A nanobody against an SRPBCC family protein

The nanobody covers a largely hydrophobic helix face on its target, an SRPBCC family protein from the Terrabacteria group, along with neighbouring loops and a strand that present aromatic and polar side chains. All structures and binding outcomes here are computed, not measured.

Target sequence: MSIDIDAPPEAVWPYLVEPEKTMEWFTALKRFDWTSEPGGVGSTFYWLEEASGRQFNINFETTEWEPNRVFAYRMTDGDFFKSYDERWTIDEIPGGCRFTFNDHIVFPYGPIGWIIGYFAARNAATEGAEIRENLKRIVEAEAN

Starting nanobody: EVQLVESGGGLVQAGGSLRLSCVASGISIEDGILAWYRQPPGNERDWVATIIDDEPFYADSVKGRFTVSRDNAKNTLYLQMNSLEPEDTATYYCWDFFHEIWGQGTLVTVSS

The predicted pose of the binder on its target:
Amino acid sequence: MSIDIDAPPEAVWPYLVEPEKTMEWFTALKRFDWTSEPGGVGSTFYWLEEASGRQFNINFETTEWEPNRVFAYRMTDGDFFKSYDERWTIDEIPGGCRFTFNDHIVFPYGPIGWIIGYFAARNAATEGAEIRENLKRIVEAEAN
Amino acid sequence: EVQLVESGGGLVQAGGSLRLSCVASGISIEDGILAWYRQPPGNERDWVATIIDDEPFYADSVKGRFTVSRDNAKNTLYLQMNSLEPEDTATYYCWDFFHEIWGQGTLVTVSS
Repeated sequence: MSIDIDAPPEAVWPYLVEPEKTMEWFTALKRFDWTSEPGGVGSTFYWLEEASGRQFNINFETTEWEPNRVFAYRMTDGDFFKSYDERWTIDEIPGGCRFTFNDHIVFPYGPIGWIIGYFAARNAATEGAEIRENLKRIVEAEAN
Repeated sequence: EVQLVESGGGLVQAGGSLRLSCVASGISIEDGILAWYRQPPGNERDWVATIIDDEPFYADSVKGRFTVSRDNAKNTLYLQMNSLEPEDTATYYCWDFFHEIWGQGTLVTVSS
């Protein structure tokens, strides 16, 4: 899912990779710590993410890294999830950039996990919209 | 701190009806995902029904006979069971997906 931001890619990038900035727009994220040197493929980080009144501990490894363009990562260890992969991209467009994220999250517990995954995929356009609008609002306020 | 308490089980004749309740505390069911499971005597727990954003989902064995619903104001999940059959005999459990918490269960016995 994508959102157009009236700012250049380099204005968006810090909000993907700098913990304090990421937590400004991604409000479910309660803690973000790089556990290696930040950045680059193979770098590692930790999230404390909150949903439905429960906190989830998730460790990630960076799988793609192109400053101002691509940040992708996968879960290596954590609570609850069977897998947790995300790919964030920033593409330059006339007048600004286009932020795109693709998530592939596999939930546990057989039939119910499959149903939730199906429901989430079916409603992806609406469920992530609020978080994307937060990023757009914050970045555009700073740039303008 | 999250607790789930089931009630409404009992003995019923085949063809009868029962309504089960699961009262949640420590969590809003509107923000969570609760499900009904059942454990027949001597068997494993099997998924029965789930409701997500007011959209119900059912195991094939109960479709058309069972209805899952919720009352957000009472923080309660319901299972209306109609046309009960002896094979529906089980302990019925409420389960919270995100907290991985079970209720204590409520026994349903369907006599022939």

Numbering runs sequentially along each chain and follows no antibody scheme. The binder's CDR1, CDR2 and framework lie against the helix, while CDR3 reaches across to the loops and strand. Each step makes one or more swaps in the template, the best design so far.

Step 1. The Phe97Tyr swap is predicted to leave the nanobody better able to bind. In CDR3, Phe97 sits among target Phe80, Phe107, Pro108, Tyr109, Ile112, Gly113 and Ile116. Tyrosine gives up Phe107 and Gly113 but hydrogen-bonds to the Pro108 backbone, which probably anchors the ring in its hydrophobic surroundings. The swap is carried forward.

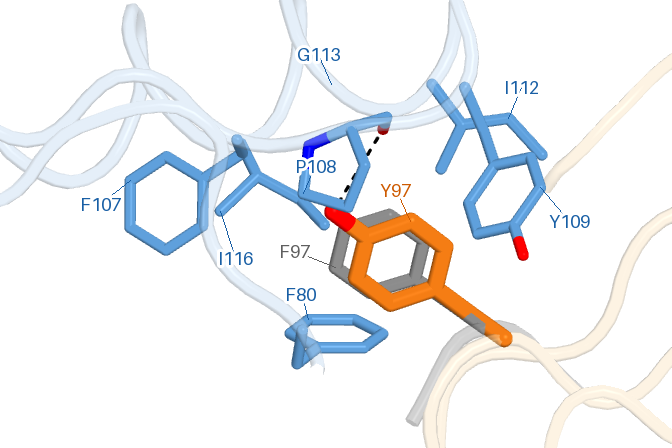
Phe97Tyr among target Phe80, Pro108, Tyr109 and Ile112, with the old side chain gray, the new one orange and target residues blue. Throughout, dashed lines are the polar contacts of just the one model drawn; only those that persist from model to model count as bonds in the text.

Step 2. Against the template, Phe98Trp wins on predicted affinity. Both rings at this CDR3 position contact target Ser52, Phe56 and Phe80, and a backbone hydrogen bond to Arg54 persists. The indole adds a hydrogen bond to Ser52, which seems to outweigh losing its contact with target Ala51 and the packing of binder His99 against Arg54. Trp98 joins the template.

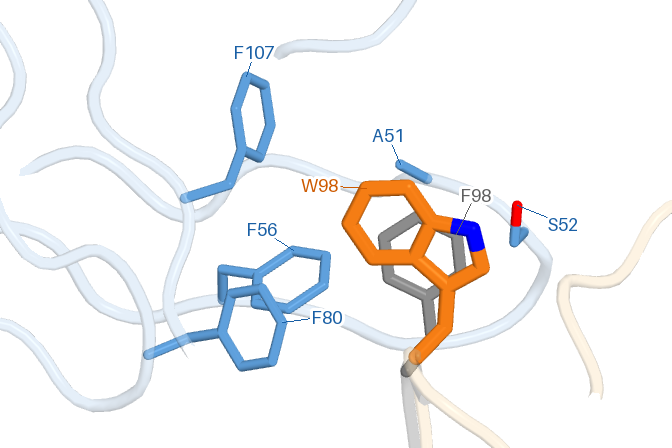
Phe98Trp beside target Ala51, Ser52, Phe56 and Phe80.

Step 3. The Asp53Gln variant is modelled as about as good a binder as the template. Asp53, in CDR2, only grazes target Phe119 and Asn123. The longer, neutral glutamine rests against Phe119, but that contact apparently adds little, and the template is unchanged.

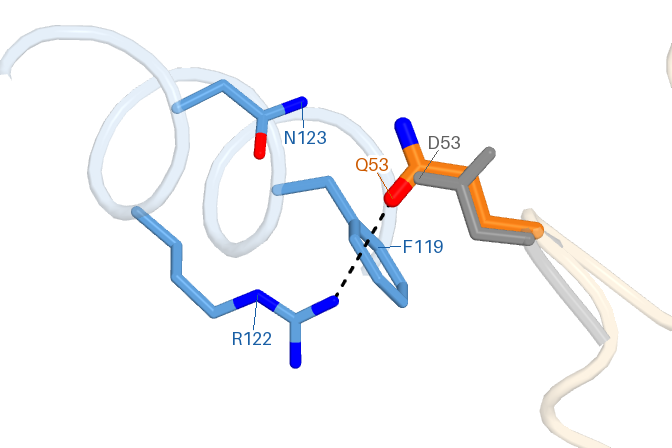
Asp53Gln near target Phe119, Arg122 and Asn123.

Step 4. Tyr97His + Glu100Thr is expected to leave the nanobody far less able to bind. No reliable binding mode emerges, so only the old contacts can guide us. The pair removes the tyrosine that bonds to target Pro108, and a CDR3 glutamate that forms a salt bridge with target Arg54, hydrogen-bonds to Tyr109 and touches Phe80. Either loss could be responsible.

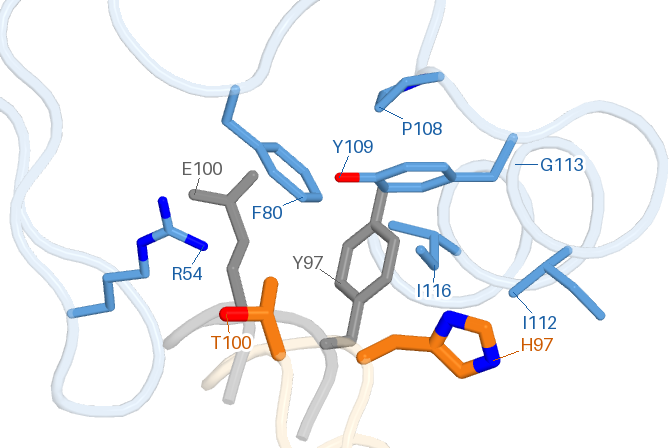
Tyr97His + Glu100Thr with target Arg54, Phe80, Pro108 and Tyr109.

Step 5. Ile52Thr + His99Leu loses to the template on computed affinity. In CDR2, Ile52 spans target Ile115 and Phe119, whereas threonine reaches only Phe119. In CDR3, leucine skims target Ser52, Gly53 and Arg54 just as histidine does. Thinner hydrophobic cover at position 52 is a plausible cause, even though binder Trp98 picks up target Ile116, but the swaps cannot be separated.

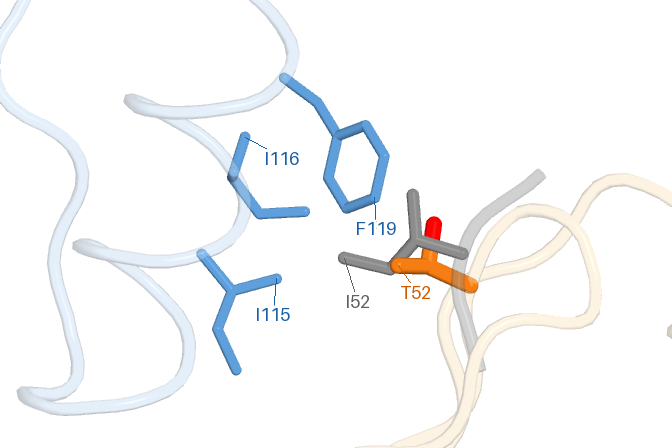
Ile52Thr facing target Ile115, Ile116 and Phe119.

Step 6. Asp53Gln + Asp54Gly is predicted to be a better binder than the template. Gln53 again meets target Phe119 and now also hydrogen-bonds to Asn123, while position 54 makes no lasting contact before or after. Elsewhere, binder His99 gains a hydrogen bond to the target's Gly53 backbone, and binder Glu55 loses its salt bridge to Arg122. Since Gln53 alone ties, glycine may help by letting CDR2 bend to position the amide, or by removing another negative charge. Both swaps are kept.

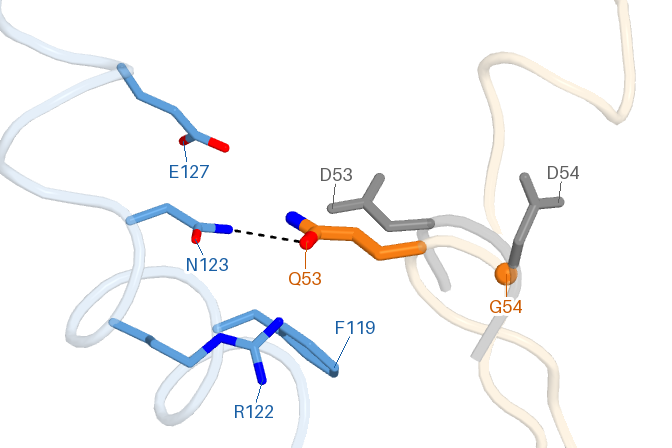
Asp53Gln + Asp54Gly near target Phe119, Arg122, Asn123 and Glu127.

Step 7. Ile33Trp + Trp95Phe is modelled as leaving the nanobody much less able to bind. In CDR1, Trp33 keeps target Ile116 and adds Phe119; in CDR3, Phe95 keeps target Tyr109 but loses Ile112. Binder Tyr37 and Ile52 also lose Ile112 and Ile115, respectively, although the Glu55 salt bridge returns. Redistributing the bulk this way seems to spoil the fit along the helix.

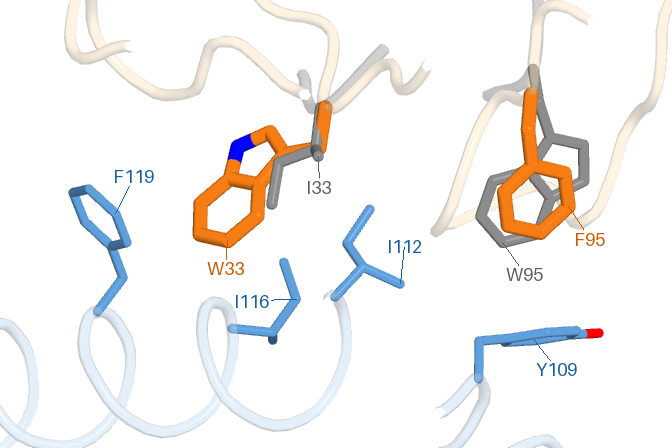
Ile33Trp + Trp95Phe against target Tyr109, Ile112, Ile116 and Phe119.

Step 8. Against the template, Ile52Tyr loses on predicted affinity. The tyrosine retains isoleucine's contacts with target Ile115 and Phe119 and adds Ile116, so the contacts do not explain the loss. Perhaps the larger ring is crowded by its neighbours in this template.

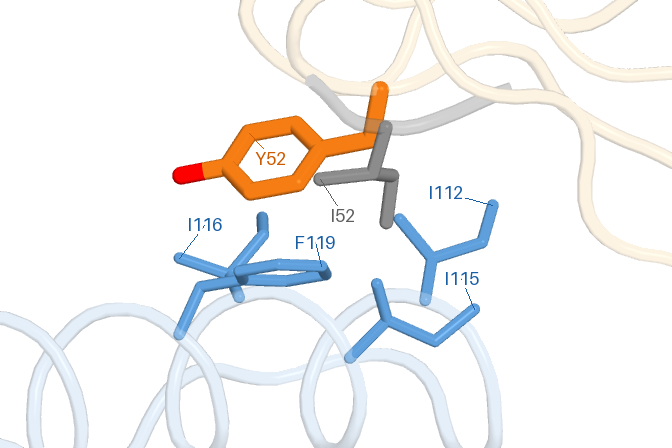
Ile52Tyr facing target Ile112, Ile115, Ile116 and Phe119.

Step 9. Phe57Arg + Glu100Asn is computed to be a far worse binder than the template. Arg57, in CDR2, still lies on target Ile115 and Phe119 but brings positive charge close to Arg122. Asn100 touches only target Tyr109, without glutamate's salt bridge or hydrogen bond. Binder Trp98 and His99 also let go of target Phe107 and Gly53, while Glu55 regains Arg122. Both swaps look electrostatically unfavorable.

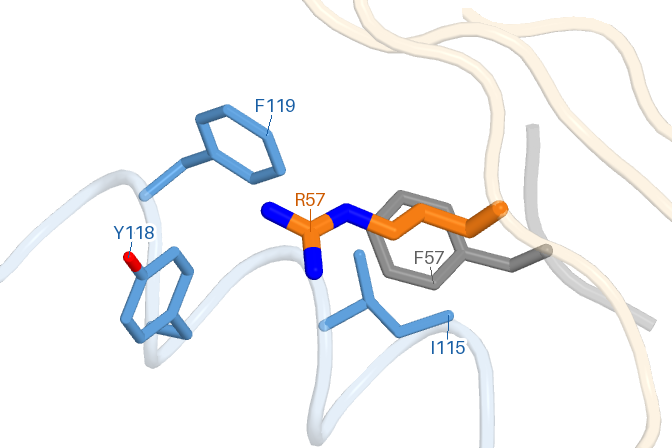
Phe57Arg beside target Ile115, Tyr118 and Phe119.

Step 10. Thr50Ile + Tyr97Arg is predicted to leave the nanobody far less able to bind. The complex is too uncertain to read new contacts from. Thr50, in CDR2, only brushes target Ile112, whereas Tyr97 occupies a mostly nonpolar site. A charge there is probably costly, though the added bulk at position 50 may contribute.

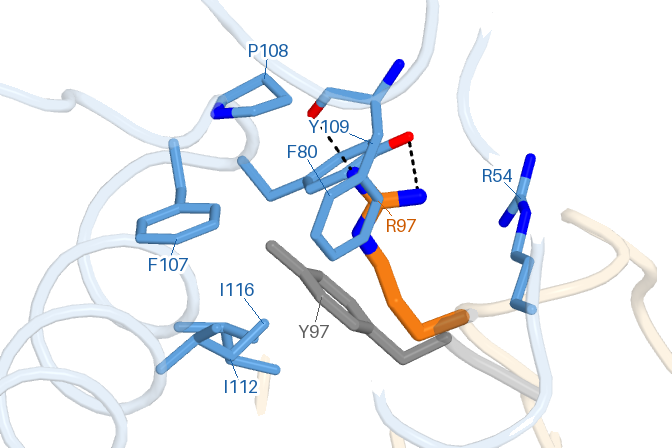
Tyr97Arg among target Arg54, Phe80, Pro108 and Tyr109.

Step 11. Ile33Val + Glu100Asp loses to the template on modelled affinity. Valine preserves the contact with target Ile116. Aspartate preserves the charge but is a methylene shorter, and loses the salt bridge to target Arg54, the Phe80 contact and the hydrogen bond to Tyr109. Reach therefore seems to matter, and new helix contacts from binder Ile52, Glu55 and Tyr97 do not rescue the pair.

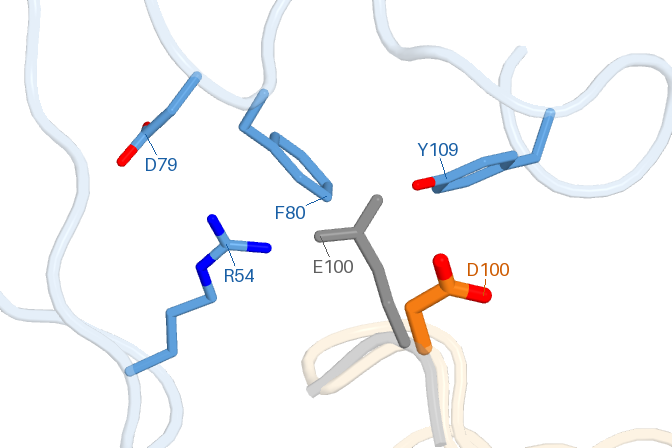
Glu100Asp near target Arg54, Asp79, Phe80 and Tyr109.

Step 12. Gln53Val + Glu100Met is expected to be a much worse binder than the template. The nanobody cannot be placed with confidence. Neither new side chain can reproduce the old polar bonds, from Gln53 to target Asn123 and from Glu100 to target Arg54 and Tyr109, which may account for the drop.

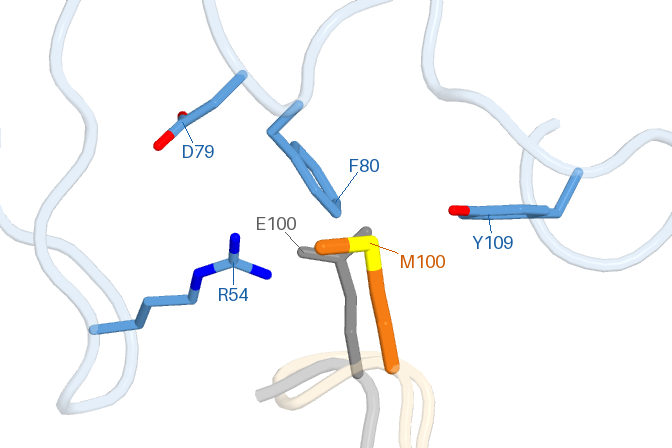
Glu100Met near target Arg54, Asp79, Phe80 and Tyr109.

Step 13. Phe57Leu is predicted to leave the nanobody less able to bind. Phenylalanine covers target Ile115 and Phe119, but leucine reaches only Ile115, and framework Trp47 loses target Pro111. Although binder Trp98 gains target Ile116, this stretch of helix appears to prefer the breadth of a ring.

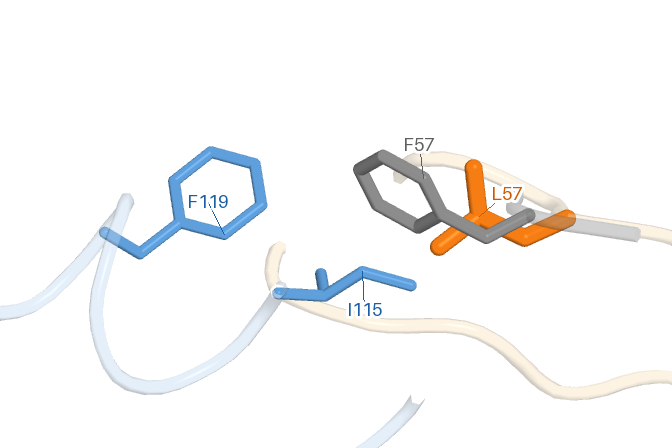
Phe57Leu against target Ile115 and Phe119.

Step 14. Against the template, Tyr97His loses heavily on computed affinity. Again there is no dependable model of the complex. The smaller, more polar imidazole presumably neither fills tyrosine's site nor reaches the target's Pro108 backbone. This swap could by itself account for step 4, though that does not clear Thr100.

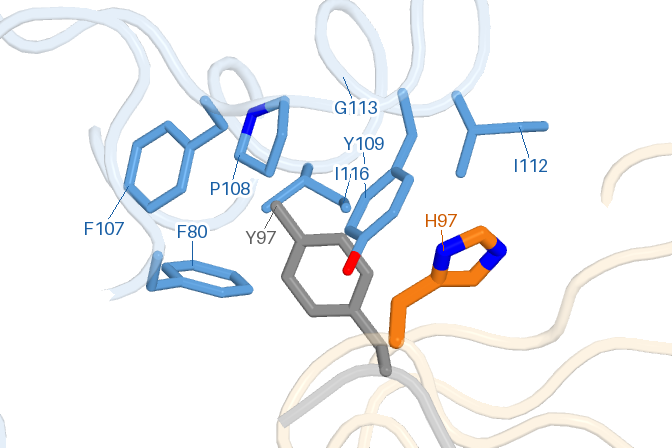
Tyr97His among target Phe80, Pro108, Tyr109 and Ile112.

Step 15. Ile33Ala + Ile52Tyr is modelled as a better binder than the template. Ala33 nearly withdraws from target Ile116, while Tyr52 covers it along with Ile115 and Phe119. Binder Ala35 and Tyr97 gain target Ile112 and Gly113, respectively, and the Glu55 salt bridge returns. The same tyrosine loses in step 8, so trimming position 33 probably makes room for the ring, although Ala33 is never tested alone. Both swaps enter the template.

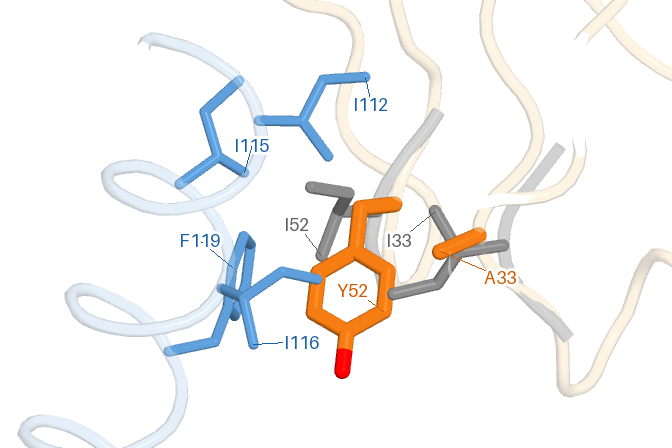
Ile33Ala + Ile52Tyr facing target Ile112, Ile115, Ile116 and Phe119.

Step 16. Tyr97Trp is expected to leave the nanobody far less able to bind. Tryptophan keeps tyrosine's contacts, including the bond to target Pro108, and adds Phe107. Around it, binder Trp98 trades target Phe107 and Ile116 for Ala51, Ala33 gains Ile116, and Glu55 loses Arg122. The indole may displace its neighbour, but the contacts do not readily explain so large a loss.

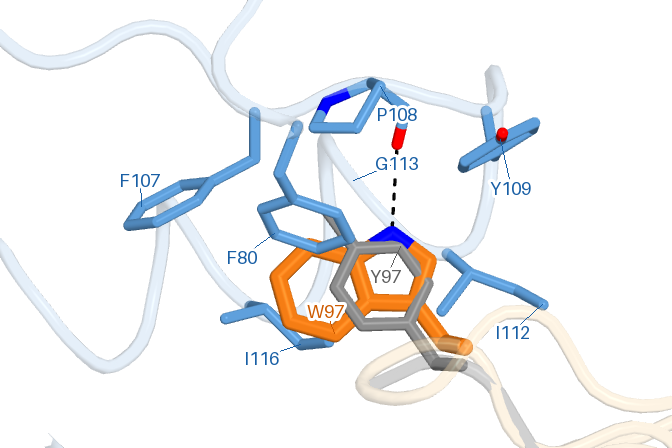
Tyr97Trp among target Phe80, Phe107, Pro108 and Tyr109.

The best design is the template from step 15, carrying Ile33Ala + Ile52Tyr + Asp53Gln + Asp54Gly + Phe97Tyr + Phe98Trp. It is predicted to bind far better than the starting nanobody, and its interface is modelled with confidence.

Final sequence: EVQLVESGGGLVQAGGSLRLSCVASGISIEDGALAWYRQPPGNERDWVATIYQGEPFYADSVKGRFTVSRDNAKNTLYLQMNSLEPEDTATYYCWDYWHEIWGQGTLVTVSS

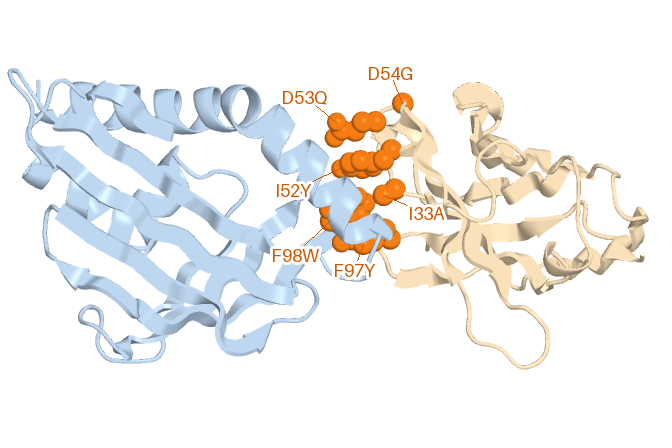
The final complex, with the target pale blue, the binder pale orange and side chains that differ from the start as orange spheres.

In the binder's CDR3, the predictions favor aromatic rings that also donate a hydrogen bond: tyrosine at 97, directed at the target's Pro108 backbone, and tryptophan at 98, against target Ser52, Phe56 and Phe80. Glutamate at 100 has the charge and length to engage target Arg54 and Tyr109. Every variant replacing it fares worse, though each carries a second swap.

Along the target helix, they favor close hydrophobic cover of Ile112, Ile115, Ile116 and Phe119, supplied by binder Tyr37, Trp47, Phe57 and Trp95, and by Tyr52 when paired with the small Ala33. At the polar edge, binder Gln53 helps in company with Gly54. The Glu55 salt bridge appears in winners and losers alike, so it is a poor guide.

The models argue against histidine or tryptophan at 97, leucine at 57 and, less directly, arginine at either position or extra bulk at 33. A larger side chain can add contacts and still lower predicted affinity, so each is best chosen with its neighbours in mind.